# Tuning a nanobody against a DUF5071 protein

The target is a DUF5071 domain-containing protein from Bacillales: MDHLREYLPKDKHDFESVAVLKGLEREKITELIPNLLEWLRDMNWPIAAEIARLLLRYPEEVIPHLWMVLRSGDEIWKYWCLEYLVGELPRIHFLVFKEELERIANQPTRGEELEEVHSAARRVLEFFGTN

The starting nanobody (VHH) is: QVQLVESGGGLVQSGDSLRLSCTASGRSVRGFILGWYRQAPGKRRELVADIFDPSLINYADSVKGRFTISRDNTKDTVYLQMNSLKPEDTAVYYCNALDLSTGAKYWGKGTQVTVSS

A model of the two together, with the target as the first chain:
């Protein structure tokens, strides 16, 4: 793990590190997923969208981490992970999240409501419901 | 297909510790998220903690620093170590398993924890 930290982006403009990450083996990317997901805490960071696309190459490996984000207390992080990751998963993987998305959409916590996580959950549900 | 059996509940005094165990049978739960929920009389069932692996653990704010969740995949068992128990922790504690490949959820029948002052 520690030697793999050298592959992590150094700052929000480090597109060179992102390009290197795109060439790494699945096993190495899998160990870095927690660190890479941190970049989705603010999708205004220039490299965040590229990191989201990178993570979507490994949907099975990302799913446990996404589940744990949705169960966390960080509502802004939930919002961005719904918009850029959960909503982009292959349909077969959406079913893992369906019940929790329905809970968020219909019975949000106060924090989820304030950060509009319920609105993001509704958009994901509508997308998969029409496709 | 997956059956969950809790054990370790009981009556204790404020400040005491308890350790809950939940063992799965029917099939391996290695790739599942395992968790503990609780329900006090008149309240909704709430998450206490869940775990995928030692690096992916969530705790409810009310139990952070007092409770520790862990799992042993060789025994298909999840544990909840409950320290510094308070009367507010009194509830039926339920084991939960989520199959991340299908979305299927499994629940135990629950074990009572009662904390007297």
């Amino acid at each position: 793990m520690d030697h793999l930290r050298e592959y992590l982006p150094k700052d929000k403009h480090d597109f060179e590190s992102v390009a290197v990450l795109k060439g790494l083996e699945r096993e190495k990317i899998t160990e870095l997923i927690p660190n890479l997901l941190e970049w989705l805490r603010d999708m205004n960071w220039p490299i965040a969208a590229e990191i989201a696309r990178l993570l979507l190459r490994y949907p099975e490996e990302v799913i446990p981490h996404l589940w744990m984000v949705l169960r966390s207390g960080d509502e802004i992080w939930k919002y961005w992970c719904l918009e850029y990751l959960v909503g982009e998963l292959p349909r077969i993987h959406f079913l893992v999240f369906k019940e929790e998305l329905e809970r968020i959409a219909n019975q949000p916590t106060r924090g989820e409501e304030l950060e509009e996580v319920h609105s993001a959950a509704r958009r994901v549900l509508e997308f998969f419901g029409t496709n | 297909q997956v059956q969950l059996v809790e054990s370790g509940g009981g009556l204790v005094q404020s400040g005491d510790s308890l350790r809950l165990s939940c063992t799965a049978s029917g099939r391996s739960v290695r790739g599942f998220i395992l968790g503990w929920y609780r329900q006090a009389p008149g309240k909704r069932r709430e998450l206490v903690a869940d775990i995928f692996d030692p690096s992916l653990i969530n705790y409810a704010d009310s139990v952070k620093g007092r409770f520790t969740i862990s799992r042993d995949n060789t025994k298909d068992t999840v544990y909840l170590q409950m320290n510094s128990l308070k009367p507010e922790d009194t509830a039926v504690y339920y084991c939960n398993a989520l199959d991340l490949s299908t979305g299927a959820k499994y629940w135990g029948k629950g074990t009572q924890v009662t904390v007297s002052s």

The site is a mostly helical patch where the target's P64, W67 and M68 form a nonpolar surface beside the charged R71. In the starting binder, I33, F52, L56, L98 and L100 cover that surface, while Y37, L47 and D50 meet the arginine. Numbering runs sequentially along each chain and follows no antibody scheme.

All structures and outcomes here are computed predictions, and none has been checked at the bench. Each mutant is built on and compared with the best design so far, the incumbent.

## CDR3 and CDR2 around the target's P64

Binding by the L100→F mutant is predicted to trail the starting design's by a wide margin. The CDR3 leucine rests on the target's P64, whereas the mutant has no reliable bound pose. A rigid aromatic ring may be too bulky here, and the substitution is dropped.

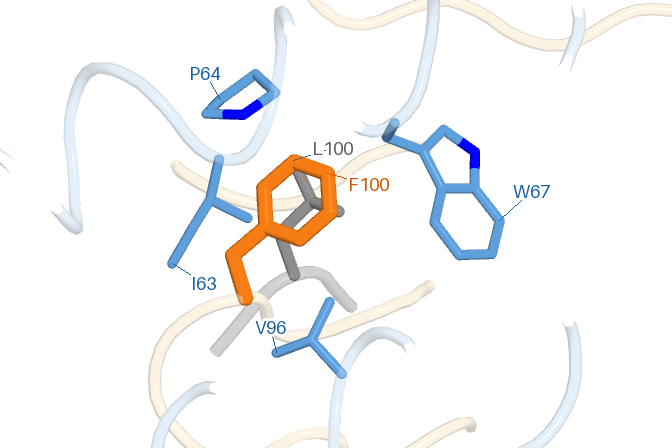
L100→F near target I63, P64, W67 and V96, with the old side chain gray, the new one orange and target residues blue. Each close-up shows one of several predicted models, with close polar atoms joined by dashes; the text follows the consensus of the predictions, so the two can differ.

All told, the F52→E mutant is expected to bind much more weakly. F52 in CDR2 also lies against the target's P64, and with glutamate no convincing complex emerges. Trading a ring for a charge beside nonpolar surface is probably costly, so F52 stays.

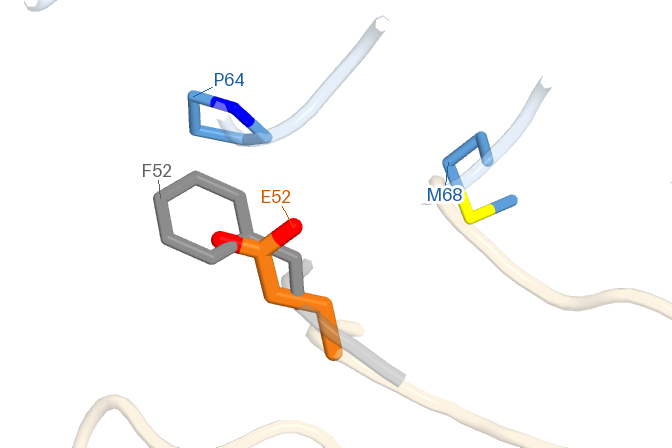
F52→E beside the target's P64 and M68.

With L100→A, the binder is predicted to hold the target far more tightly, and this becomes the incumbent. Alanine still touches the target's P64, and its backbone now hydrogen-bonds to the target's W67. The smaller side chain plausibly lets the loop settle close enough to make that bond.

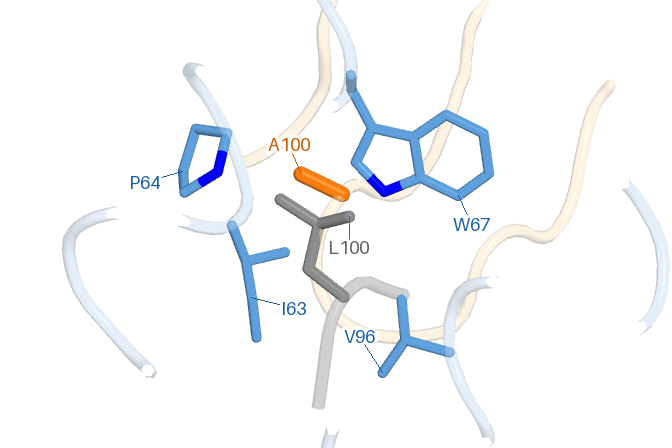
L100→A among the target's I63, P64, W67 and V96.

## The surface around the target's W67

Modelled binding by the L98→V mutant falls far short of the incumbent's. The CDR3 leucine spans the target's W67 and R71, but valine reaches only the tryptophan. The binder's L47 picks up contact with the arginine, apparently without making up the loss, and L98 is retained.

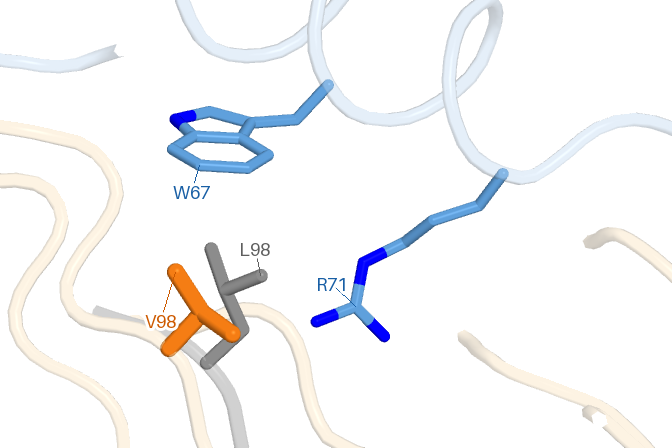
L98→V beside the target's W67 and R71.

Overall, the I33→T mutant is computed to bind much more weakly and is discarded. I33 in CDR1 sits against the target's W67 and M68, while the threonine version cannot be placed with confidence. A smaller side chain bearing a hydroxyl is probably a poor match for those greasy neighbours.

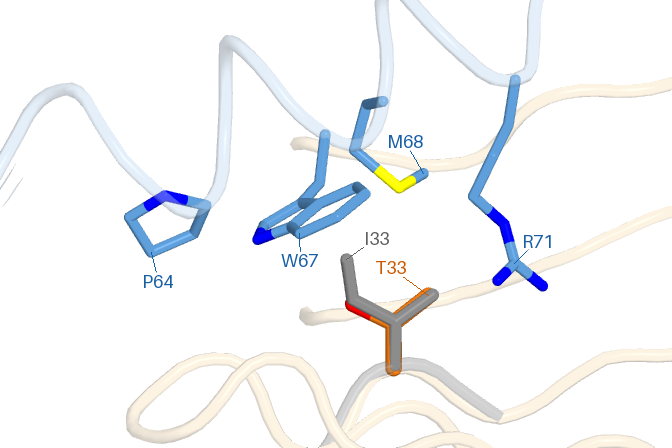
I33→T laid onto the earlier design's pose, with the target's P64, W67, M68 and R71.

With I57→M and A100→L, predicted binding is far looser, and neither is kept. Position 57 goes from grazing the target's M68 to making no consistent contact. Leucine touches the target's I63 and P64 but gives up the backbone bond to W67. The binder's N58 and N96 also lose hydrogen bonds, and L98 leaves the target's R71, though K105 gains a salt bridge to the target's E99. Given the earlier single substitution at 100, leucine is the likelier culprit.

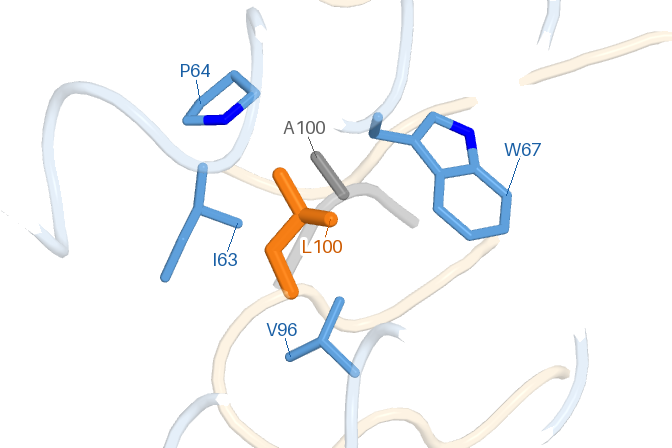
A100→L among the target's I63, P64, W67 and V96.

## The CDR2 and CDR3 flanks

Binding by the F52→S, L56→E mutant is predicted to resemble that of the incumbent, which stays. Position 52 swaps the target's P64 for M68. Glutamate at 56 keeps leucine's contacts with the target's H65 and M68, reaches P34 and hydrogen-bonds to H65. Those gains may offset the missing ring, but the two effects cannot be separated.

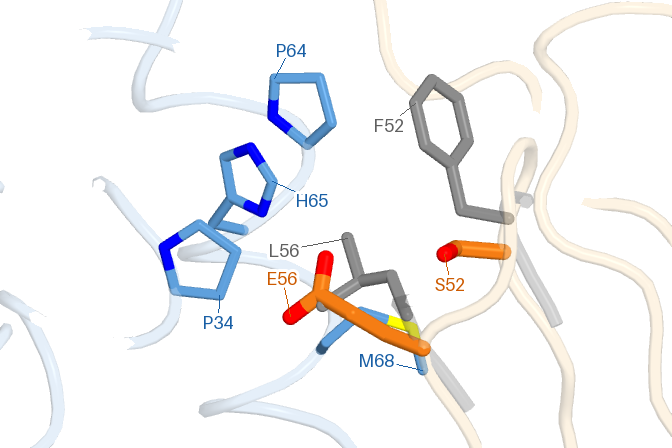
F52→S and L56→E with the target's P34, P64, H65 and M68.

Taken together, S55→M and S101→Y give stronger computed binding, and both carry forward. Neither residue at 55 makes a lasting contact in this comparison. At 101, serine only brushes the target's V96, whereas tyrosine lies across its E60, I63 and P64. That added coverage is a plausible explanation, although tyrosine is not tested alone.

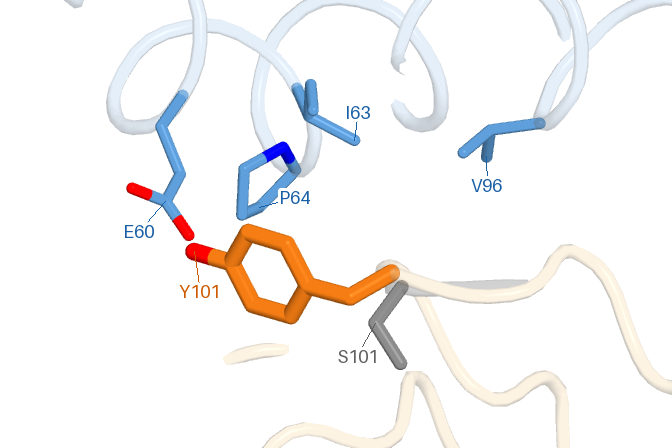
S101→Y with the target's E60, I63, P64 and V96.

With L98→I, the binder is expected to bind less tightly, so leucine remains. Both isomers touch the target's W67 and R71, and the binder's D50 even adds packing against that arginine, so the contacts don't explain the drop. Like valine, isoleucine branches next to the backbone, which may fit poorly here.

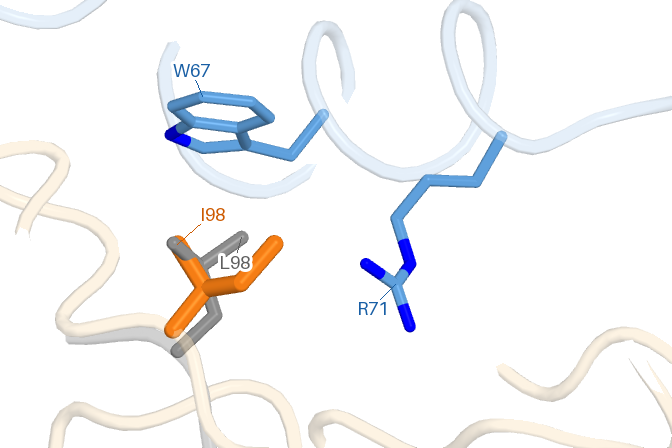
L98→I beside the target's W67 and R71.

Predicted binding by the N58→S mutant is about level with the incumbent's, and it is not adopted. Asparagine hydrogen-bonds to the backbone of the target's M68 and touches S72, while serine scarcely reaches M68. Gains elsewhere may compensate: the binder's M55 and L56 meet the target's M1 and P64, respectively, and Y101 bonds to the backbone of the target's E60.

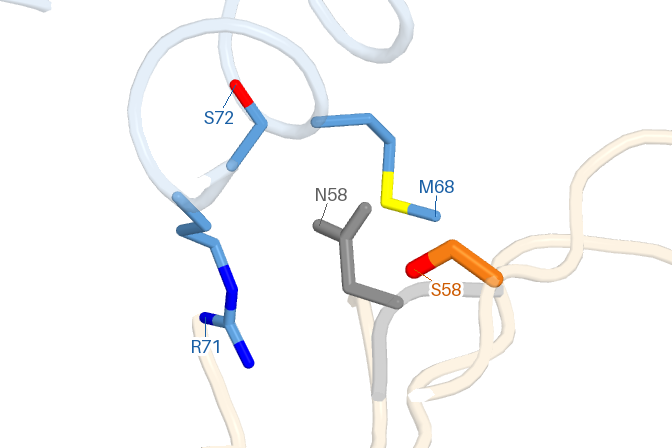
N58→S near the target's M68, R71 and S72.

All told, the I57→F mutant binds much the same in the model, and the incumbent stands. Either side chain merely skims the target's M68, suggesting that extra bulk here has little to rest against.

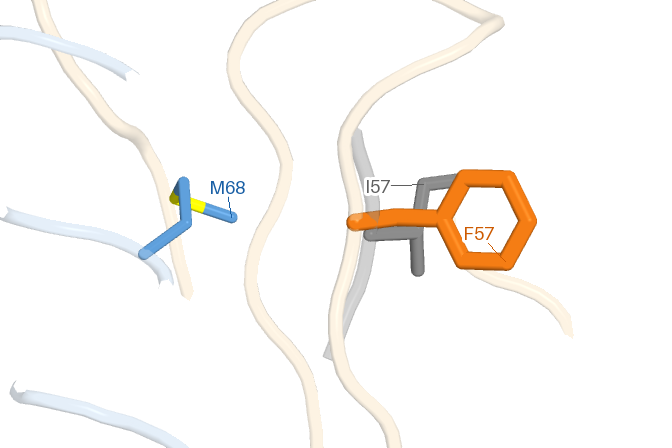
I57→F near the target's M68.

## The CDR3 tip and its CDR2 counterparts

With A100→G and Y101→N, the binder is predicted to grip far less tightly, and both are rejected. Glycine preserves the backbone bond to the target's W67 but loses P64. Asparagine gives up tyrosine's spread over the target's E60, I63 and P64 for a glancing touch on V96. Lost packing and a floppier loop could both contribute.

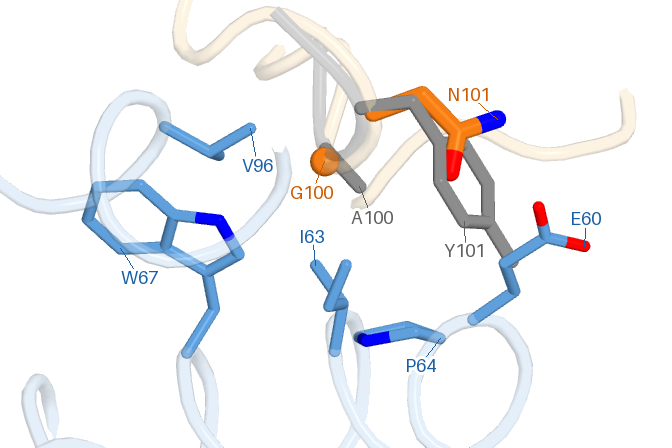
A100→G and Y101→N with the target's E60, I63, P64, W67 and V96.

Computed binding by the N58→Q, A100→P mutant surpasses the incumbent's, so it takes over. Glutamine keeps the bond to the target's M68 backbone and the S72 contact, and adds packing against M68. Proline retains alanine's contacts with the target's P64 and W67, and may stiffen the loop in a useful shape. The binder's I33 also reaches the target's P64, M55 meets the target's M1, and Y101 bonds to the target's E60 backbone. Neither substitution can be credited alone.

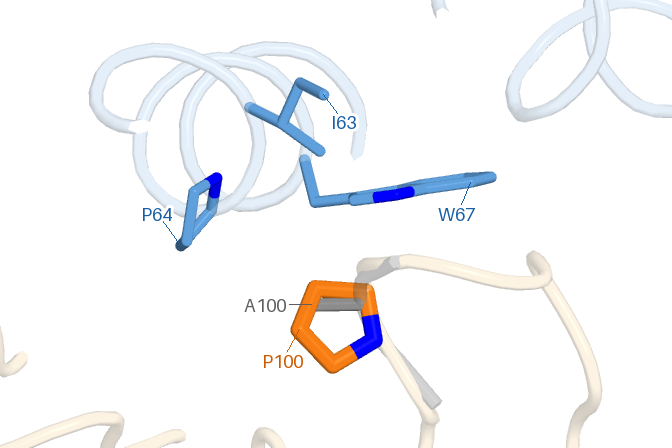
A100→P beside the target's I63, P64 and W67.

On balance, the F52→Y mutant is predicted to bind no differently, and phenylalanine stays. Both rings lie on the target's P64, and the added hydroxyl finds no evident partner.

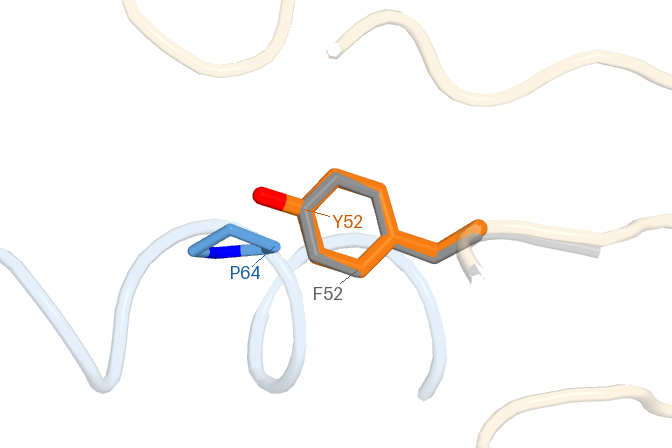
F52→Y beside the target's P64.

## Around the target's R71 and along CDR3

With Q58→R and Y101→Q, modelled binding is much weaker, leaving the incumbent in place. Arginine keeps the contacts at 58 but brings a positive charge close to the target's R71. Glutamine at 101 loses tyrosine's packing and hydrogen bond, hardly reaching the target's V96. The binder's I33, M55 and L56 also shed contacts, although F52 gains the target's M68. Repulsion and lost coverage are both reasonable suspects.

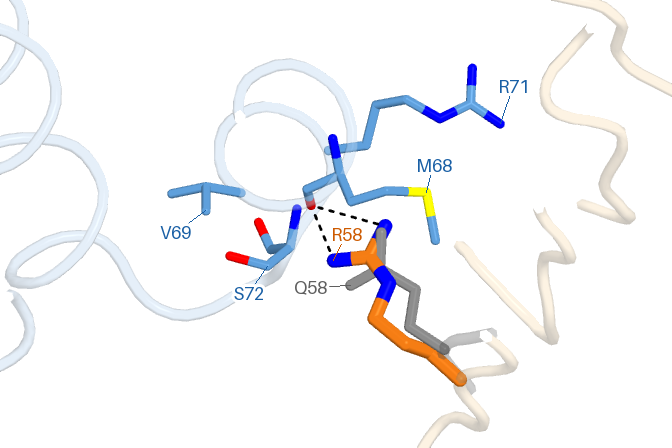
Q58→R near the target's M68, V69, R71 and S72.

Binding by the N96→A, P100→G mutant is predicted to lag far behind the incumbent's, and it is set aside. N96 hydrogen-bonds to the target's R71 and P100 engages its P64 and W67, but the mutant yields no trustworthy pose. Removing a polar partner, loosening the loop, or both could be responsible.

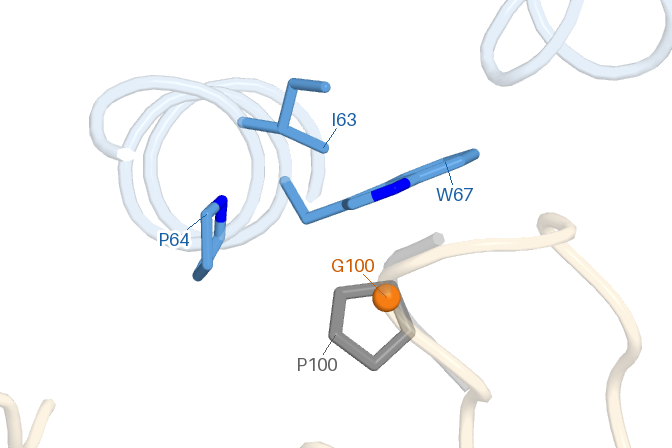
P100→G beside the target's I63, P64 and W67.

## The whole interface

The best design carries S55→M, N58→Q, L100→P and S101→Y. It has a confidently modelled interface and is predicted to bind far more strongly than the start.

Its sequence is: QVQLVESGGGLVQSGDSLRLSCTASGRSVRGFILGWYRQAPGKRRELVADIFDPMLIQYADSVKGRFTISRDNTKDTVYLQMNSLKPEDTAVYYCNALDPYTGAKYWGKGTQVTVSS

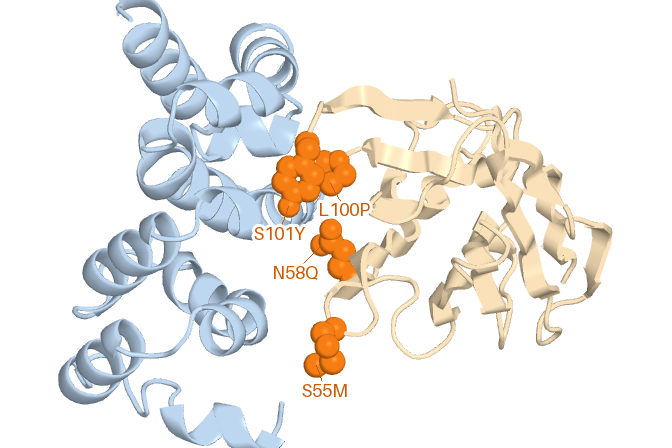
The final complex, with the target pale blue, the binder pale orange and side chains that differ from the start as orange spheres.

The predictions favor well-fitted nonpolar cover over the target's P64, W67 and M68. On the binder, that means isoleucine at 33, leucine at 98, and a compact alanine or proline at 100 whose backbone can bond to the tryptophan. Either phenylalanine or tyrosine suits 52, and the leading designs extend the cover toward the target's E60 and I63 with tyrosine at 101.

The favored design also surrounds the target's R71 with an acid at binder position 50, hydrogen-bond partners at 37 and 96, and leucines at 47 and 98. Positions 57 and 58 look more forgiving.

The predictions argue against bulk at 100, valine or isoleucine at 98, threonine at 33 and a lone glutamate substitution at 52. On the less direct evidence of paired substitutions, they also disfavor glycine at 100, alanine at 96, amide side chains at 101 and a positive charge at 58 beside the target's R71.